# Designing a minibinder for a CGNR zinc finger protein

The binder covers a largely helical surface of a zinc finger CGNR domain-containing protein from Actinomycetes, where hydrophobic patches lie among acidic side chains and arginines.

Target sequence: MELVLDFLNTVDVEQHADVLDDPVLWQAWLAERGLEPGDPEHVRAVRDGLRGLVGGAAAPPPPGSDVRVEVVDGMARLVAGKVSGAVLAAVSRLVVLGDWERMKICPADECQWAFFDRSRNRSRTWCSMQVCGNREKARAWRERARLS

Starting binder, 75 residues in three helices: RASLAEERATLRFYRLSQALIREFERDGSTSLTEAAERLYELFEAAGDTPEIRLIFRLALRSLYQRYEDLEEARR

Predicted structure:
């Protein structure tokens, strides 16, 4: 779960900044996680595709990536050395556990951060009510005031 | 264009921010407020560049998510 969130959050929509556009920072991001880069255009397509699936800006479906199955101590696992494979393996685990629908993008235009909805009924809309929920309430109030 | 000194500061801040997040996640005694204050101190020391701001914002979001994960685990 942490790997998927960290990967989806390599872009900051509000600041118009992207870790994938900074080769030095991208290298450090991969090194911290013990991952290999693979093809940069493929990685971007996977990230943007996954963000689109969970409520972000529309994008083509994420392309696939190679993984292998390892069996260790009687447990089968999907593994990959490249970041795109590792992320898709983690997504597959979330799907199997029924937790993929908890992965969401905050709908506030100036936020768009990915978050994991831990609420009991999977109904959380905003990444943070104190930051983004309240911001959207204020914006809606201003729009109603403008019409009056 | 970033100088070598600016790139070193960016990488140092990134590494320190990641270490702080791991420590916060591992050590349940550190409060979210305390962790955020330490991150602000690292940010001020690193300087105000677009890259440093990106790292700072990523790290804050990660701290909030880890805090929620820890609160869920305590139930």
């Amino acid at each position: 779960m942490e790997l998927v969130l960290d990967f989806l959050n390599t872009v900051d929509v509000e600041q118009h900044a992207d870790v994938l556009d900074d080769p030095v920072l991208w290298q450090a991001w991969l090194a911290e996680r013990g991952l290999e880069p693979g093809d940069p255009e493929h990685v971007r397509a996977v990230r943007d595709g996954l963000r689109g699936l969970v409520g972000g800006a529309a994008a083509p479906p994420p392309p696939g990536s190679d993984v292998r199955v390892e069996v260790v101590d009687g447990m089968a696992r999907l593994v990959a050395g490249k970041v795109s494979g590792a992320v898709l393996a983690a997504v597959s685990r979330l799907v199997v556990l029924g937790d993929w629908e908890r992965m969401k993008i905050c709908p506030a235009d100036e936020c768009q951060w990915a978050f994991f909805d831990r609420s009991r009924n999977r109904s959380r809309t905003w990444c943070s009510m104190q930051v983004c929920g309240n911001r959207e309430k204020a914006r809606a109030w201003r729009e109603r005031a403008r019409l009056s | 264009r970033a100088s070598l000194a600016e790139e070193r500061a960016t990488l140092r801040f990134y590494r320190l921010s990641q270490a702080l997040i791991r420590e916060f996640e591992r050590d349940g005694s550190t409060s979210l407020t305390e962790a955020a204050e330490r991150l602000y101190e690292l940010f001020e020391a690193a300087g105000d560049t677009p890259e440093i701001r990106l790292i700072f914002r990523l790290a804050l979001r990660s701290l909030y998510q880890r805090y929620e994960d820890l609160e869920e685990a305590r139930r």

All structures here are computed, and the effects on binding are predictions that no experiment has tested. Each design makes one or more swaps in the template, meaning the best binder so far.

## 1. L58F

What does L58F do in helix 3?

It makes binding less likely, by the model, so leucine stays. Leucine rests against the target's N9 and W113. Phenylalanine also reaches V11, D12 and V19, but neighboring binder R57 stops packing against target D12, suggesting that the ring crowds this spot.

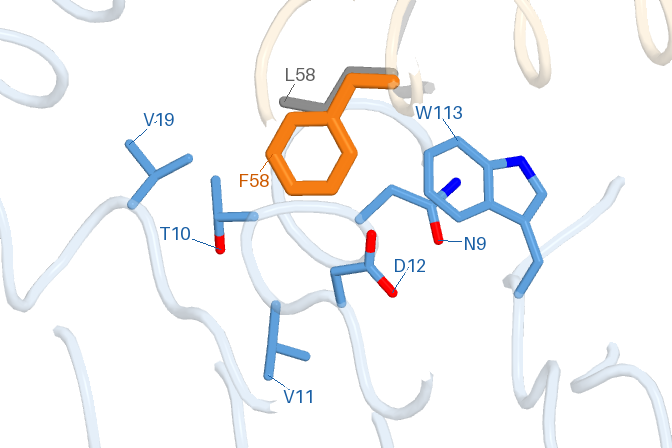
L58F, with the old side chain gray, the new one orange, and target residues including N9, D12 and W113 blue. Only one of the repeated predictions is pictured each time, with dashes for its possible hydrogen bonds; some don't hold up in repeat predictions, and the text doesn't count them.

## 2. T10A

Does T10A in helix 1 matter?

The predicted chance of binding hardly moves, and the template stands. Neither threonine nor alanine keeps a steady hold on the target, so the lost hydroxyl appears dispensable.

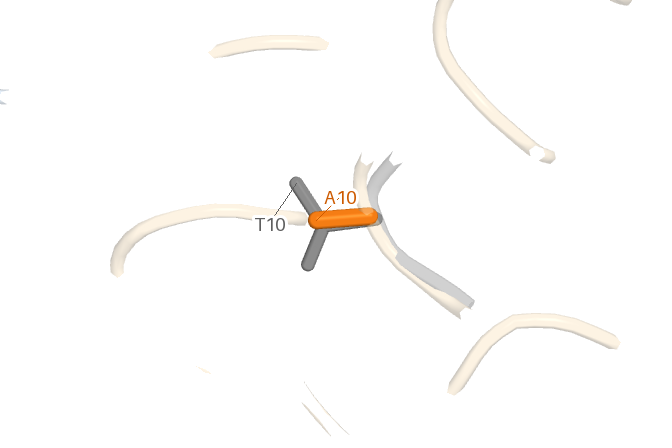
T10A, with no target residue near enough to draw.

## 3. Y14L and R61F

What if Y14L in helix 1 joins R61F in helix 3?

The design is far less likely to bind, by the model, and is dropped. Binder Y14 lies against the target's L25, A28, W29 and E32 and hydrogen-bonds to R33, while binder R61 leans on target W113. Leucine lacks tyrosine's ring and hydroxyl, and phenylalanine lacks arginine's charge. The variant cannot be placed reliably, so its contacts are unknown, and either swap could be responsible.

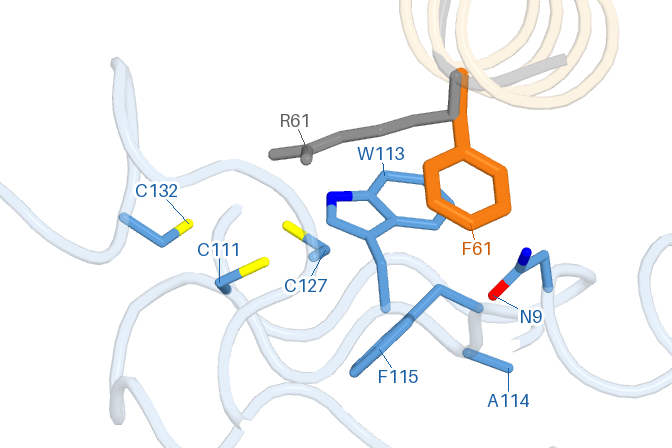
R61F laid onto the template's pose, near target C111, W113 and F115.

## 4. L11K

How does L11K in helix 1 fare?

Binding becomes more likely in the model, and this is the new template. Like leucine, lysine touches target V24, but its amine adds a hydrogen bond to target Q27. Binder E7 and T10 also settle against V24. A hydrocarbon stem with a polar tip may suit this edge of the hydrophobic patch.

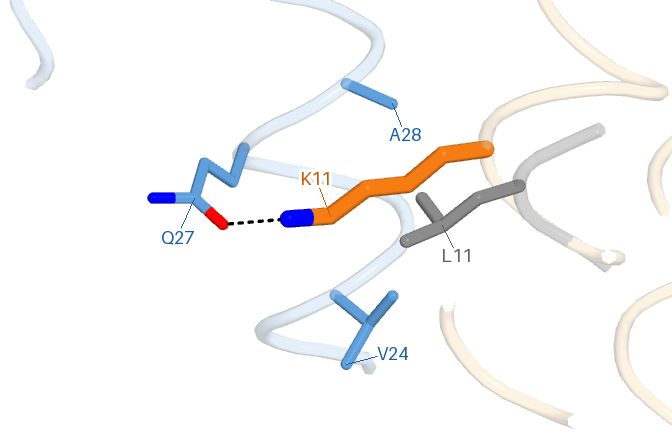
L11K beside target V24, Q27 and A28.

## 5. E68Q

What follows from E68Q in helix 3?

The model rates it less likely to bind, so the template keeps glutamate. The side chain trades packing against target S128 for a hydrogen bond to R124, and binder Q65 loses touch with target F115. Removing a negative charge near an arginine may cost something in this template, though the contacts do not settle the cause.

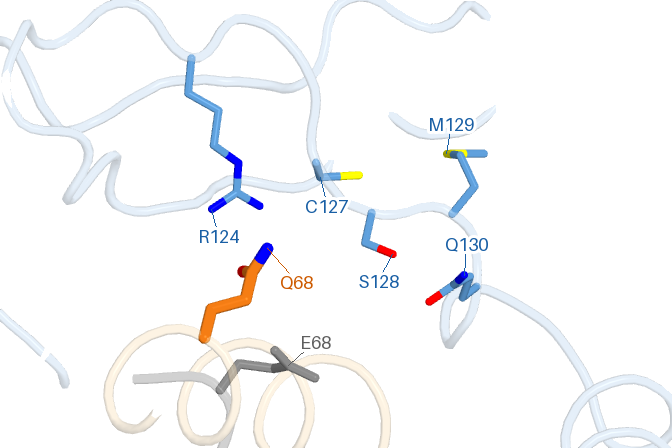
E68Q near target R124 and S128.

## 6. Q65S

What happens with Q65S in helix 3?

This design is more likely to bind, by the model, and becomes the template. Glutamine presses against target F115, whereas serine only grazes W113, F115, R124 and C127. Binder S62 now meets target W113, and binder R61 forms a salt bridge with target E14. The smaller side chain may let its neighbors fit better.

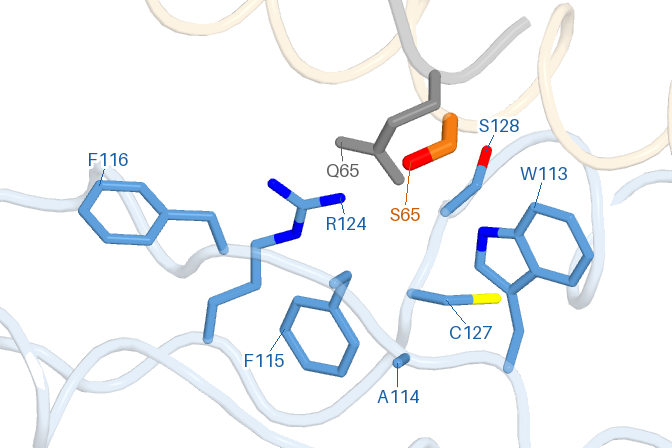
Q65S among target W113, F115, R124 and C127.

## 7. D69S

How does D69S play out, a turn along helix 3?

Predicted binding is less likely, and aspartate stays. Serine still touches target R118 and hydrogen-bonds to it, but gives up aspartate's salt bridge to target R124. Although binder E68 takes over that pairing, the arginines seem to favor an acid at position 69.

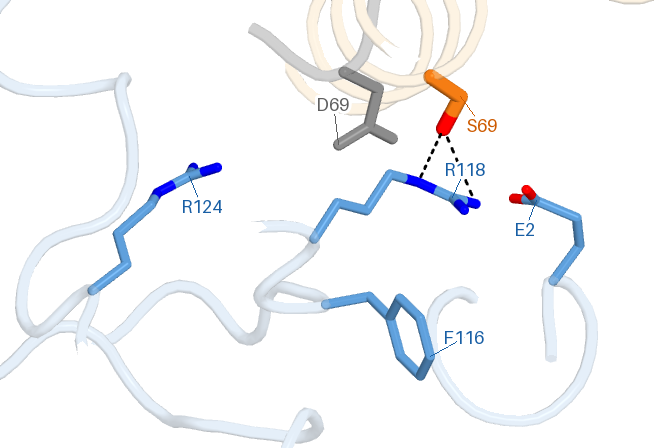
D69S near target R118 and R124.

## 8. Q18R and D69S

What about Q18R in helix 1 together with D69S?

The pair is far less likely to bind, by the model, and neither swap is kept. Binder Q18 hydrogen-bonds to target R33. Arginine gains a salt bridge to target D6 but replaces that hydrogen bond with a positive charge beside R33. Serine again loses the bridge to target R124. Since D69S alone costs less, Q18R probably adds a penalty, perhaps through repulsion.

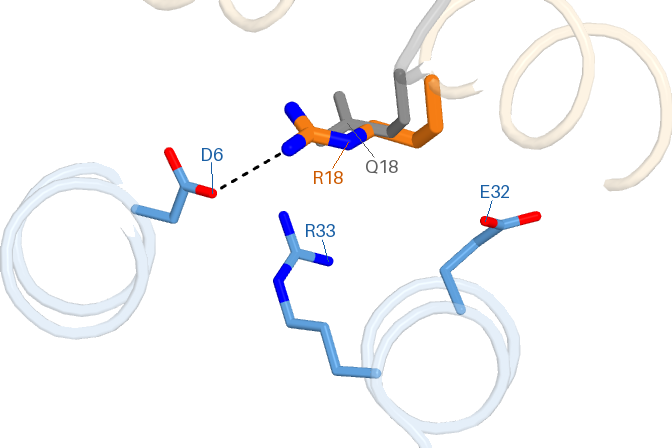
Q18R among target D6, E32 and R33.

## 9. E51S and E68Q

What comes of combining E51S and E68Q in helix 3?

The model finds binding more likely, and both swaps enter the template. Binder E51 holds a negative charge near target D22, and serine replaces this with a hydrogen bond. Binder Q68 rests against target R124 and S128, without glutamate's hydrogen bonds to S128 and the Q130 backbone. Because E68Q alone was unfavorable in an earlier template, relief of repulsion at position 51 is the likelier cause.

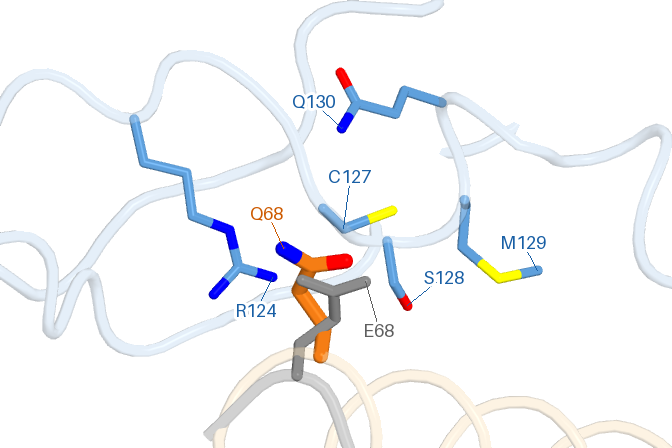
E68Q beside target R124, S128 and Q130.

## 10. K11L and L70M

Where do K11L in helix 1 and L70M in helix 3 lead?

They lower the modelled likelihood of binding and are set aside. Binder L11 keeps lysine's contact with target V24 and adds A28, while binder T10 slips off V24. Neither residue at position 70 steadily engages the target. The result agrees with the earlier preference for lysine, although this template lacks the bond to target Q27 and methionine may contribute.

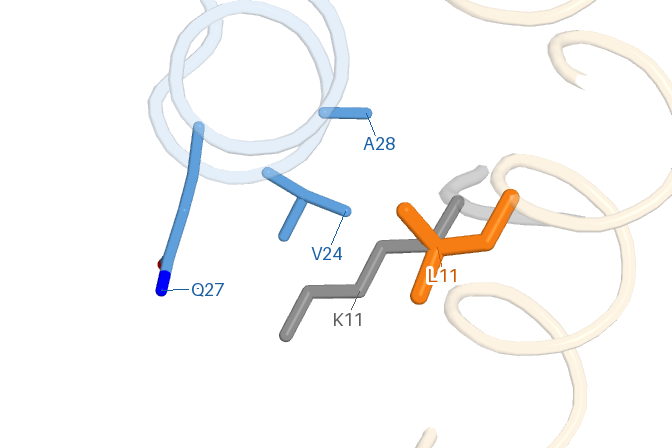
K11L near target V24, Q27 and A28.

## 11. E25Q and Y64F

What do E25Q in helix 1 and Y64F in helix 3 change?

Binding is about as likely as before, by the model, so the template holds. Glutamine turns a like-charge encounter with target E2 into a hydrogen bond. Binder Y64 has a backbone hydrogen bond to target S128 and touches N134, whereas phenylalanine lies against S128 and V131. The effects may be small or may cancel.

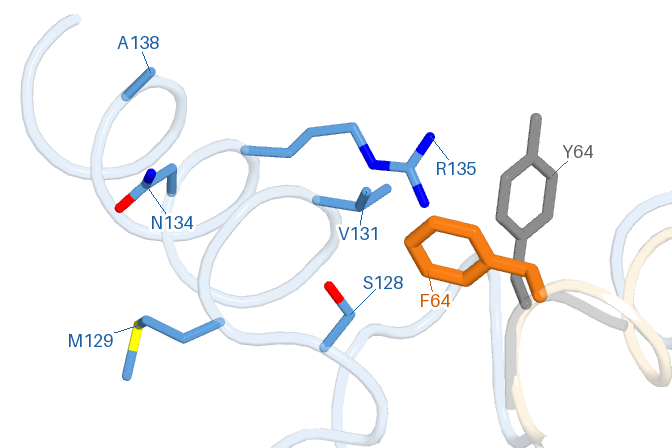
Y64F among target S128, V131 and N134.

## 12. S62A and E72D

How do S62A and E72D in helix 3 compare with the template?

The model sees a similar chance of binding, and neither is adopted. Both original residues only brush the target. Alanine sits against target W113, and aspartate pairs with R124. However, aspartate also nears the target's acidic D117, and binder D69 loses its bridge to target R118, possibly offsetting the gains.

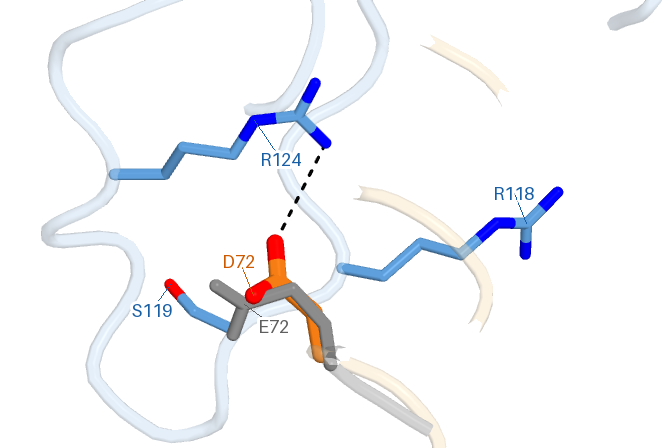
E72D near target R118, S119 and R124.

## 13. S51E

What is the effect of S51E, early in helix 3?

Binding becomes far less likely, by the model, and serine stays. Glutamate gives up the hydrogen bond to target D22 and brings the negative charges together again. Binder L54 also leaves target D18, and binder R61 loses its bridge to target D12. This reversal isolates position 51 and supports serine as the source of the gain in design 9.

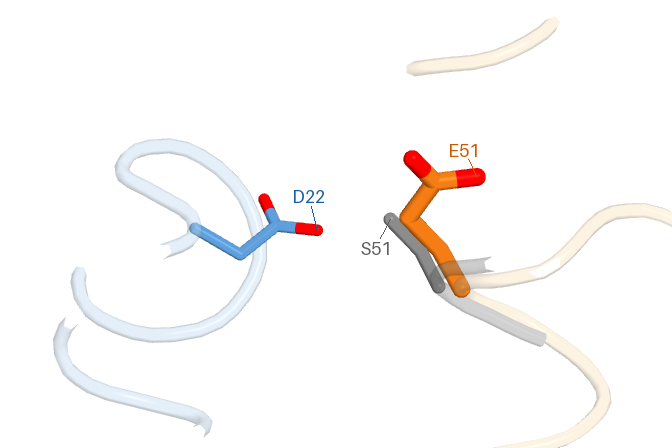
S51E beside target D22.

## 14. R15I and Y64F

What if R15I in helix 1 accompanies Y64F?

The predicted odds of binding are much the same, leaving the template in place. Either residue at position 15 merely skims target E32. Phenylalanine meets target C132 in place of tyrosine's S128 and N134 contacts, suggesting that the hydroxyl is not essential.

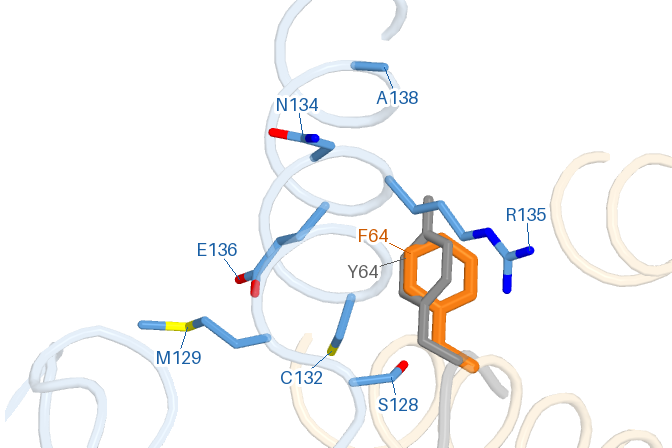
Y64F near target S128, C132 and N134.

## 15. R61K

Does R61K in helix 3 make a difference?

By the model, it is about equally likely to bind, and arginine is retained. Arginine bridges to target D12 and E14 and lies against W113 and M129. Lysine keeps only the W113 contact, so those salt bridges appear less important than they look.

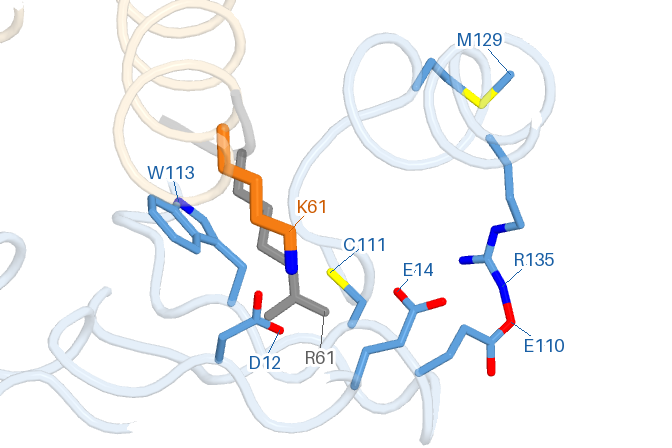
R61K among target D12, E14, W113 and M129.

## 16. E72D

What does E72D do by itself?

It leaves the computed likelihood of binding about level and is not carried forward. Glutamate barely reaches target S119 and R124. The shorter aspartate bridges to R124, but binder D69 loses its bridge to target R118, apparently an even trade.

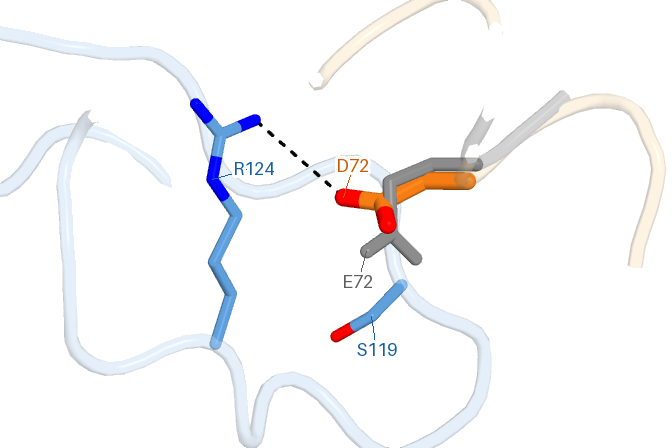
E72D beside target S119 and R124.

## 17. E25I and R66K

How do E25I in helix 1 and R66K in helix 3 fare?

The design is neither clearly more nor less likely to bind, by the model, and the template remains. Isoleucine removes the negative charge near target E2 and makes no lasting contact. Lysine keeps arginine's salt bridge to E2 but loses the one to target D6. Reduced repulsion may balance reduced attraction.

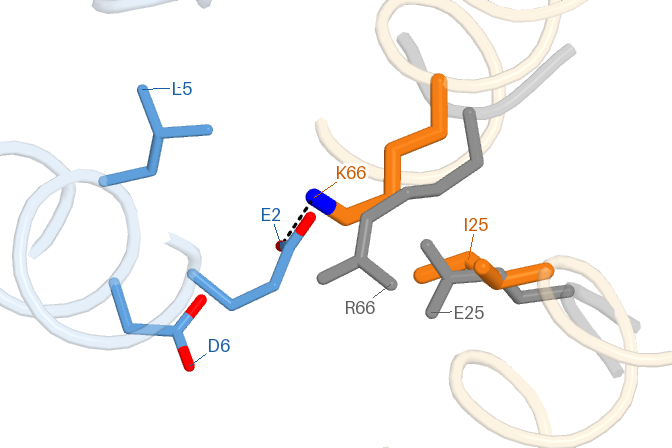
R66K and E25I near target E2, L5 and D6.

## What this target wants

The overall best is design 9, which carries L11K, E51S, Q65S and E68Q and is far more likely to bind than the starting binder, by the model.

Final sequence: RASLAEERATKRFYRLSQALIREFERDGSTSLTEAAERLYELFEAAGDTPSIRLIFRLALRSLYSRYQDLEEARR

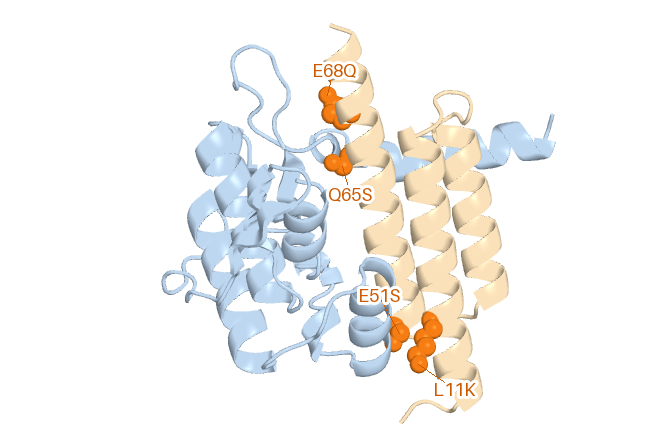
The final complex, with the target pale blue, the binder pale orange and side chains that differ from the start as orange spheres.

Binder helices 1 and 3 carry most of the modelled interface. Y14, L54 and I55 cover the hydrophobic patch around target L25, while binder R22, R57, R61 and R66 pair with target acids. Several of these positions were never varied, so their importance is inferred from contacts alone.

The predictions favor serine at binder position 51, facing target D22, along with lysine at 11, a small side chain at 65 and an acid at 69. They also favor keeping Y14 and Q18, though that evidence comes from paired swaps. They tolerate lysine or arginine at 61, either acid at 72, and apparently tyrosine or phenylalanine at 64. They disfavor glutamate at 51, a bulky ring at 58 and probably a positive charge at 18, beside target R33.